# Side-chain swaps in a minibinder for hypoxic response protein 1

The target is hypoxic response protein 1 from Actinomycetes, and the sequence used here may cover just one domain of it.

Target sequence: MTAPTAEKTARDLMHSGVQCVKSTETVATAAVKMRDLDVGCMPICGPDDKLIGMLTDRDIVTECVAQGKDMTMMQAGDLAHGRPAWVKSTATKDQVLALMSEHQVRRLPVIEDGKLVGMISECDLVRGLEKDDVAKFCNAVYGV

The binder is a 78-residue miniprotein that meets the target with two helices.

Starting design: SALKRELARLNRQLDRIIPRMGKYFHKATYYHRRRKSSKSAKKAKEYRRKAKREARKLVKTFDRYKEVEKKIEELEAQ

In silico complex, binder last:
Amino acid sequence: MTAPTAEKTARDLMHSGVQCVKSTETVATAAVKMRDLDVGCMPICGPDDKLIGMLTDRDIVTECVAQGKDMTMMQAGDLAHGRPAWVKSTATKDQVLALMSEHQVRRLPVIEDGKLVGMISECDLVRGLEKDDVAKFCNAVYGV
Amino acid sequence: SALKRELARLNRQLDRIIPRMGKYFHKATYYHRRRKSSKSAKKAKEYRRKAKREARKLVKTFDRYKEVEKKIEELEAQ
């Protein structure tokens, strides 16, 4: 251990440089991006990298294809429903886990200064775990 | 080289271990939060039992993860 931090944040653990689908891009383009990146879920971004929502392959099936809509004309922004769950770049591991549990998701967009700066997953969180983190968590679970 | 092949093998082990550890951590956290927010004593007790089960899996998987991580660090220092 050369320069450990006392507490890692979402920014420390996240994948930066996240590819998103622009809200003005077509659903067809989003599907191609999902295929090429081998993912079932992508963030939807508006102007200035603002997070607008999350788009899933299921959303495409249920909201576009099953509705008889044209994938080449429908925009990804048309499928942005509700407020997406997201986490601050300064969030701790516990805060990220709490949001993942609350929304029952395995990934969360990371937001800094109102902009999407990355994605954080369950895998990212556990790569940053130390023995003390696990001990504290287990003490909380096993205790009253 | 032999060193490169061993590092690749160890990294493949991590690729299997990490998603499992993440799953157990997430489930343990979910059940723990449901226990804390539950208004039913019966439900709270059930959630506590489930949280403990997933936490034990997390500990076991974490120990394996650190073991493999240590081996990788030792090889990379050569």

The site is mostly helical. It includes the target's nonpolar Leu97, Val126, Val134, Phe137 and Val141, aromatic Tyr142, and charged Arg106, Glu122, Arg127, Glu130 and Lys131. All structures and effects on binding described here are computed predictions, with no laboratory measurement behind them.

Each trial swaps binder residues in the template, the best design so far, and is judged against it.

## Trial 1: p.Ala28Phe and p.Lys52Pro

Ala28, in the first helix, rests against the target's Phe137, while Lys52, in the second, lies along its Tyr142. The pair is predicted to weaken binding greatly, and the template stays. The variant has no reliable placement on the target. Phenylalanine may crowd Phe137 and proline may disrupt the helix, but their effects cannot be separated.

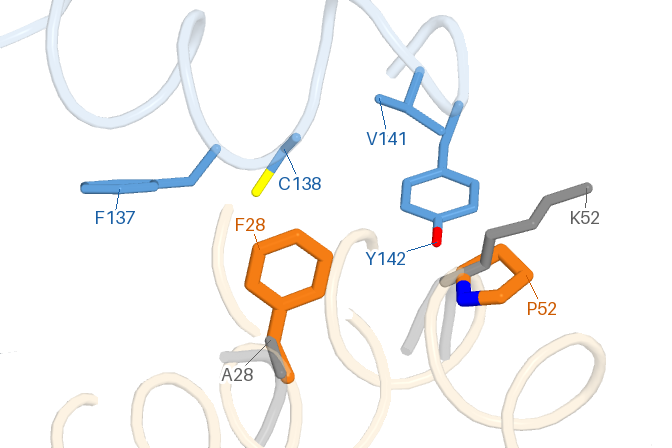
Swaps p.Ala28Phe and p.Lys52Pro near target Phe137 and Tyr142, with old side chains gray, new ones orange and target residues blue. These views use one predicted model apiece and draw its polar contacts as dashes; the text follows the consensus of the predictions, so the two can differ.

## Trial 2: p.Ala55Ile and p.Tyr65Asp

In the second helix, Ala55 touches the target's Val141 and Tyr142, and Tyr65 hydrogen-bonds to the backbone of its Arg127. Predicted affinity is lower, so neither swap is kept. Ile55 additionally reaches target Phe137, but Asp65 finds no lasting partner, and binder Lys66 loses its salt bridge to target Glu130. Either added bulk at 55 or the shorter, charged residue at 65 could be responsible.

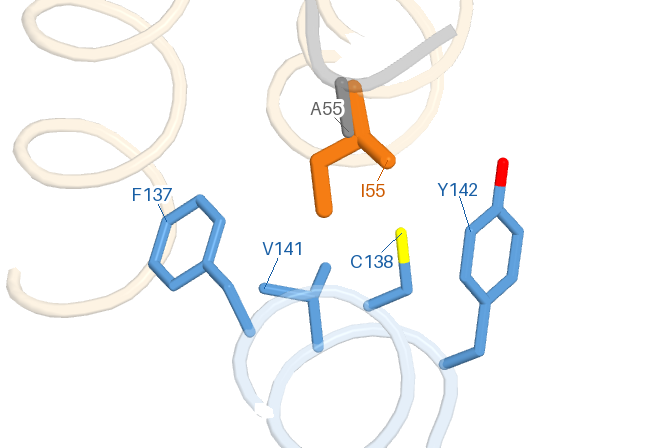
Swap p.Ala55Ile beside target Phe137, Val141 and Tyr142.

## Trial 3: p.Lys52Ile and p.Val59Ala

Lys52 leans on the target's Tyr142, and Val59, further along the helix, only grazes its Val134 and Cys138. Together the swaps are predicted to strengthen binding, and both enter the template. Ile52 keeps the Tyr142 contact, binder Arg56 joins it, and Ala59 remains peripheral. A nonpolar side chain may suit the aromatic ring better than flexible, charged lysine, though either swap could supply the gain.

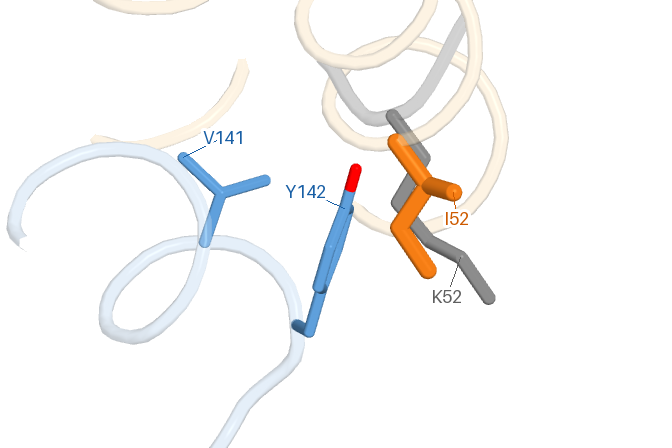
Swap p.Lys52Ile beside target Val141 and Tyr142.

## Trial 4: p.Ile18Val and p.Phe62Ile

Ile18, in the first helix, contacts the target's Cys123 and Arg127. Phe62, in the second, spans its Leu129, Glu130, Lys131 and Val134. This combination lowers predicted affinity and is dropped. Val18 keeps the same partners, whereas Ile62 no longer reaches Lys131 or Val134, and binder Phe25 loses target Leu129 and Phe137. A branched side chain may cover this loop less well than a flat ring.

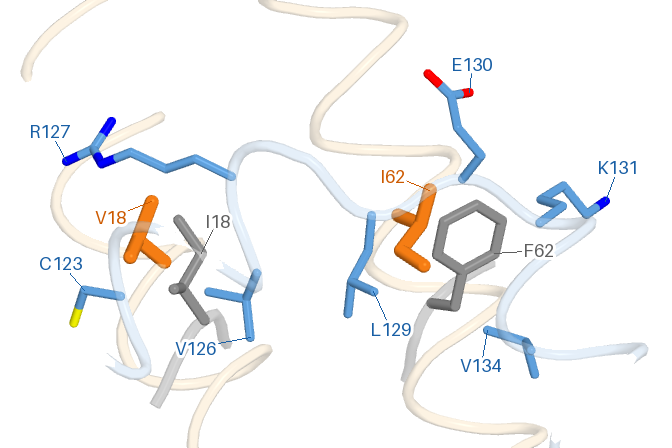
Swaps p.Ile18Val and p.Phe62Ile with target Cys123, Arg127, Leu129, Glu130, Lys131 and Val134.

## Trial 5: p.Leu58Lys and p.Phe62Met

Leu58 sits against the target's Phe137, one helical turn from where Phe62 covers target Leu129 to Lys131 and Val134. Predicted affinity falls steeply, leaving the template unchanged. No dependable arrangement of the complex emerges. Burying a lysine charge beside Phe137 would be costly, but losing the ring at 62 may also contribute.

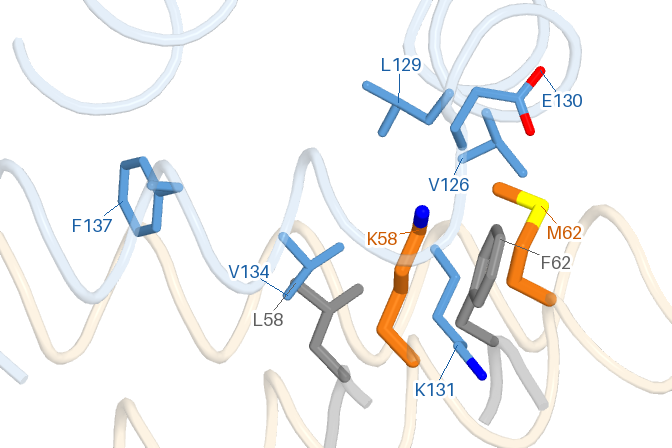
Swaps p.Leu58Lys and p.Phe62Met near target Leu129, Val134 and Phe137.

## Trial 6: p.Lys23Ser and p.Ala55Arg

Lys23, in the first helix, just brushes the target's Glu122, and Ala55 sits against its Val141. Binding is predicted to be much weaker, and both swaps are discarded. The binder's position becomes uncertain. Long, charged arginine seems ill suited to a close nonpolar contact, although removing a positive charge near Glu122 could matter too.

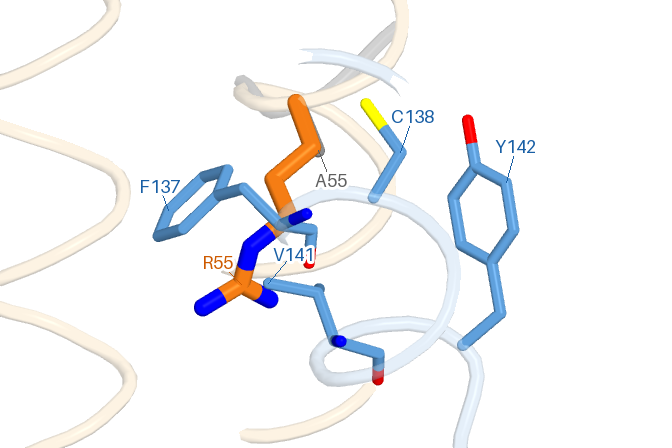
Swap p.Ala55Arg, with the variant overlaid on the earlier design's pose, near target Phe137, Val141 and Tyr142.

## Trial 7: p.Ile18Leu and p.His26Lys

Ile18 touches the target's Cys123 and Arg127. His26, two turns along, contacts its Met100 and Ser101 and hydrogen-bonds to its Glu122. Predicted affinity is about the same, so the template stands. Leu18 retains its partners, while Lys26 forms a salt bridge to Glu122 and lies against target Leu97 and Met100. One polar link to the glutamate may simply replace another.

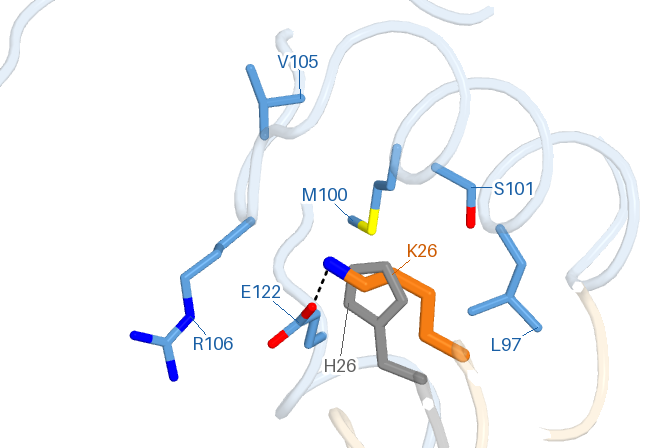
Swap p.His26Lys among target Leu97, Met100, Ser101 and Glu122.

## Trial 8: p.Ile52Val and p.Ala55Trp

Ile52 and Ala55 meet the target's Tyr142 and Val141, respectively. The swaps are predicted to weaken binding severely and are not retained. The variant cannot be positioned with any certainty. Trimming isoleucine to valine is a modest change, so the likelier cause is tryptophan's bulk in a space previously filled by a methyl group.

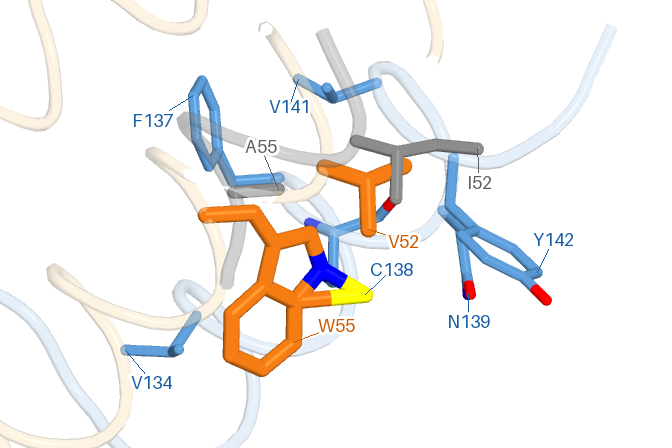
Swaps p.Ile52Val and p.Ala55Trp near target Phe137, Val141 and Tyr142.

## Trial 9: p.Phe62His

Phe62 lies across the target's Leu129, Glu130, Lys131 and Val134. With this swap alone, predicted affinity is higher, and His62 joins the template. It gives up Lys131 but keeps the other contacts and hydrogen-bonds to the backbone of Leu129. Histidine probably suits this loop because it offers a flat ring that can also satisfy an exposed backbone group. Binder Phe25 also trades target Leu129 for Glu122 and Leu125.

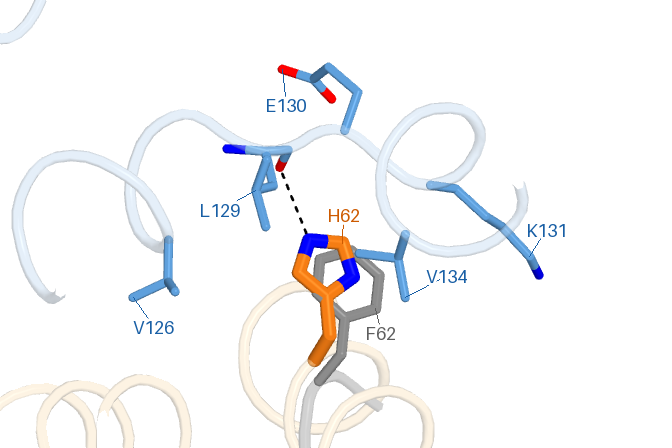
Swap p.Phe62His beside target Leu129, Glu130, Lys131 and Val134.

## Trial 10: p.Gly22Ala and p.Arg48Gln

Gly22, in the first helix, makes only glancing contact with the target's Glu122 and Val126. Arg48, in the second, hydrogen-bonds to the backbone of its Tyr142. The pair is predicted to strengthen binding and is carried forward. Ala22 settles against target Glu122 and Cys123, while Gln48 loses the hydrogen bond. Alanine plausibly fills a small gap and stabilizes the helix, though this trial alone cannot assign credit.

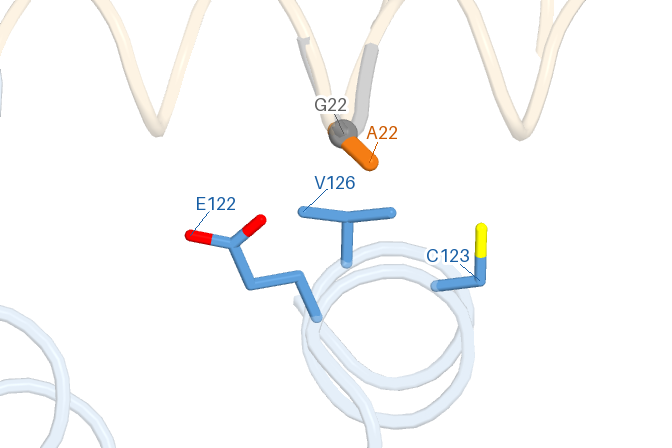
Swap p.Gly22Ala beside target Glu122, Cys123 and Val126.

## Trial 11: p.Ile18Val and p.Gln48Arg

Ile18 rests on the target's Cys123 and Arg127, and Gln48 skims its Val141 and Tyr142. Predicted affinity hardly moves, and the template is retained. Val18 keeps its partners, and Arg48 restores the hydrogen bond to the Tyr142 backbone. Target Arg127 gains a salt bridge with binder Asp15 but loses its hydrogen bond with binder Tyr65. These changes may offset each other or each matter little.

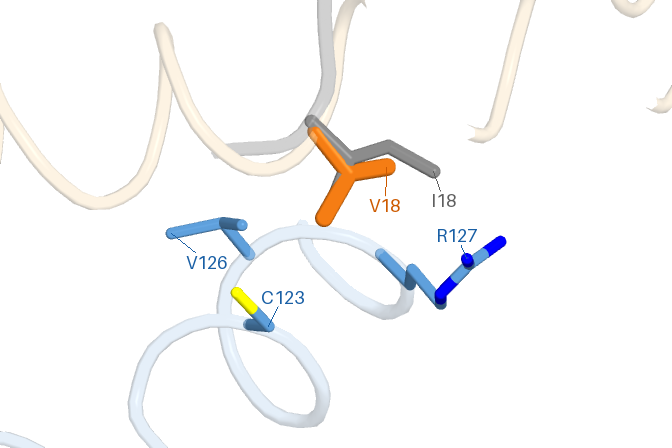
Swap p.Ile18Val beside target Cys123, Val126 and Arg127.

## Trial 12: p.Gln48Arg

Gln48, in faint contact with the target's Val141 and Tyr142, is now swapped alone. The prediction shows essentially no change in binding, so glutamine stays. Arg48 again hydrogen-bonds to the Tyr142 backbone, a bond that may be worth little where water competes for it. Since position 48 makes so little difference, the gain in trial 10 can be traced to p.Gly22Ala.

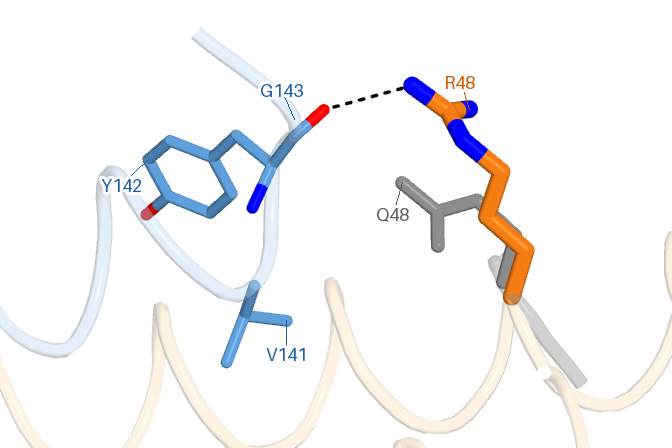
Swap p.Gln48Arg beside target Val141, Tyr142 and Gly143.

## Trial 13: p.His26Gln and p.Arg33Asn

In the first helix, His26 touches the target's Arg106 and hydrogen-bonds to its Glu122, while Arg33 lies against its Gln104. Predicted affinity is far lower, and the swaps are set aside. Gln26 loses the hydrogen bond and scarcely reaches either partner, and Asn33 has no consistent contact. Binder Phe25 also loses target Glu122 and Leu125. This stretch of helix seems to loosen, through either swap or both.

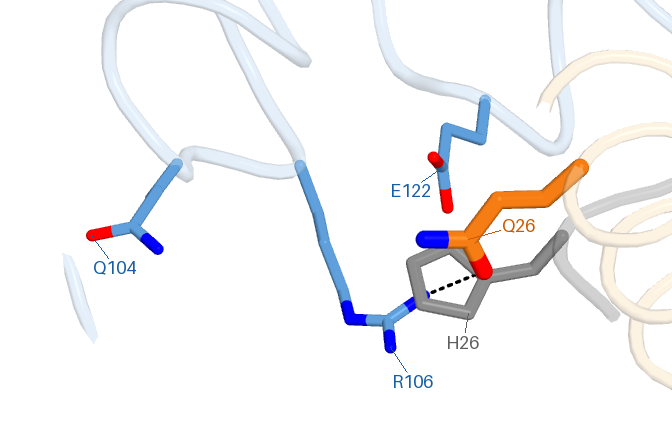
Swap p.His26Gln near target Gln104, Arg106 and Glu122.

## Trial 14: p.His26Arg

His26 sits by the target's Arg106 and hydrogen-bonds to its Glu122. Arginine here is predicted to weaken binding, so histidine remains. Arg26 forms a salt bridge with Glu122 but brings its positive charge close to Arg106, and repulsion may outweigh the attraction. Lysine in trial 7 is also positive, but on that earlier template it lies toward target Leu97 and Met100, which may spare it this penalty.

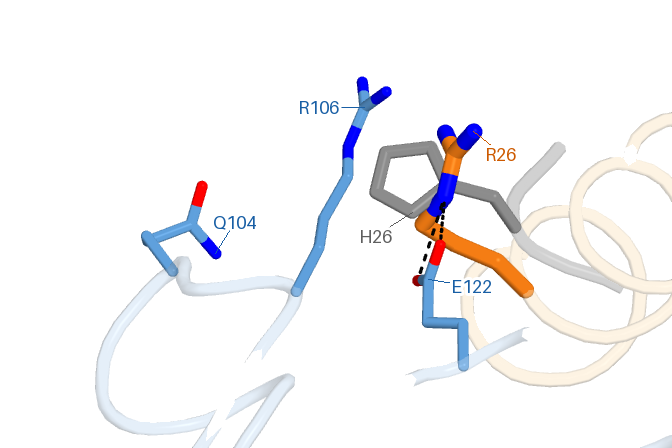
Swap p.His26Arg near target Gln104, Arg106 and Glu122.

## Trial 15: p.Ala55Tyr

Ala55 contacts the target's Val141. Tyrosine in its place sharply lowers predicted affinity and is not adopted. Tyr55 reaches target Phe137 and Cys138 as well as Val141, but binder Ala28 and Thr29 both lose Phe137. The large ring probably pushes the first helix off that patch. This single swap supports crowding as an explanation for the results with isoleucine, arginine and tryptophan at 55.

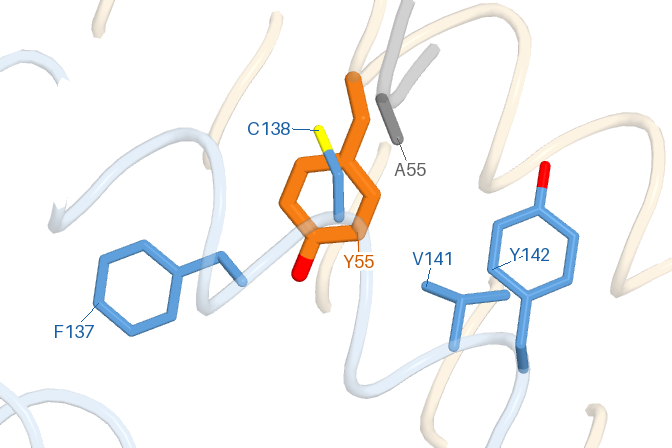
Swap p.Ala55Tyr beside target Phe137, Cys138 and Val141.

## Trial 16: p.Ile18Val

Ile18, against the target's Cys123 and Arg127, is shortened with no accompanying swap. Predicted affinity stays level, and the template keeps isoleucine. Val18 holds the same partners, although binder Tyr65 loses contact with Arg127. Position 18 appears tolerant of similar nonpolar residues, which points to p.Phe62Ile as the likelier cause of the decline in trial 4.

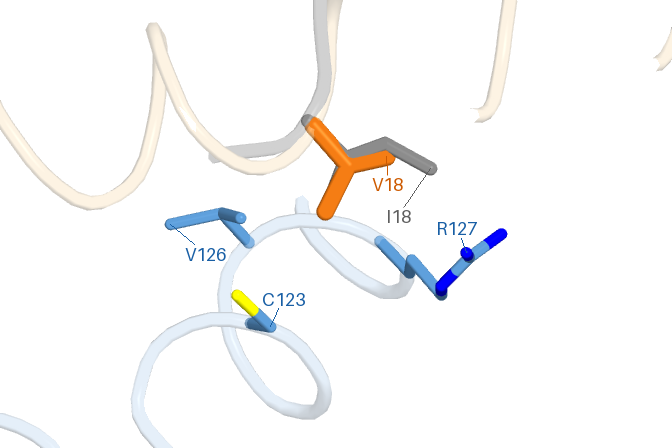
Swap p.Ile18Val near target Cys123, Val126 and Arg127.

## The final design

The best design is the one from trial 10, carrying p.Gly22Ala, p.Arg48Gln, p.Lys52Ile, p.Val59Ala and p.Phe62His. Its predicted affinity is far higher than the starting design's, and its interface is modelled with confidence.

Final sequence: SALKRELARLNRQLDRIIPRMAKYFHKATYYHRRRKSSKSAKKAKEYQRKAIREARKLAKTHDRYKEVEKKIEELEAQ

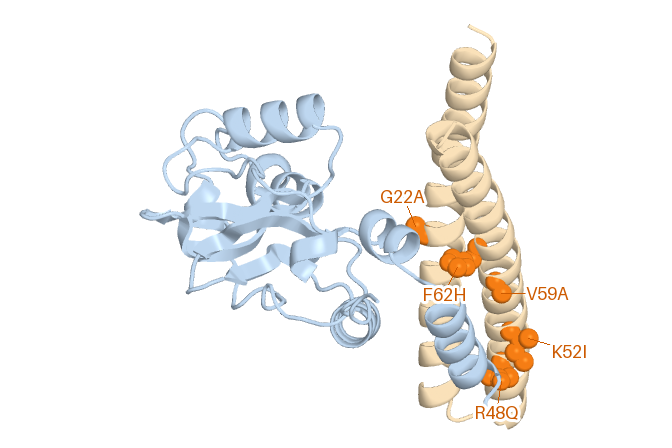
The whole final complex, with the target pale blue, the binder pale orange and side chains that differ from the start shown as orange spheres.

## What this target wants from a binder

The predictions favor a closely fitting nonpolar center. Binder Phe25, Ala28, Thr29 and Leu58 surround target Phe137, Ala55 meets target Val141, and Ile52 covers target Tyr142. Position 55 is best kept small, since every larger residue tried there accompanies lower predicted affinity. Bulk at 28, proline at 52 and charge at 58 also look unfavorable, though each is tested only in a pair.

Around that center, the predictions favor alanine over glycine at binder position 22 and histidine at 62, where a polar ring can bond to the backbone of target Leu129. Position 26 appears to need a partner for target Glu122 that avoids repelling Arg106: histidine serves, lysine may, and arginine is disfavored. Binder position 18 accepts similar aliphatic residues, and 48 takes glutamine or arginine. Added contacts are best avoided when they come with crowding or like-charge repulsion.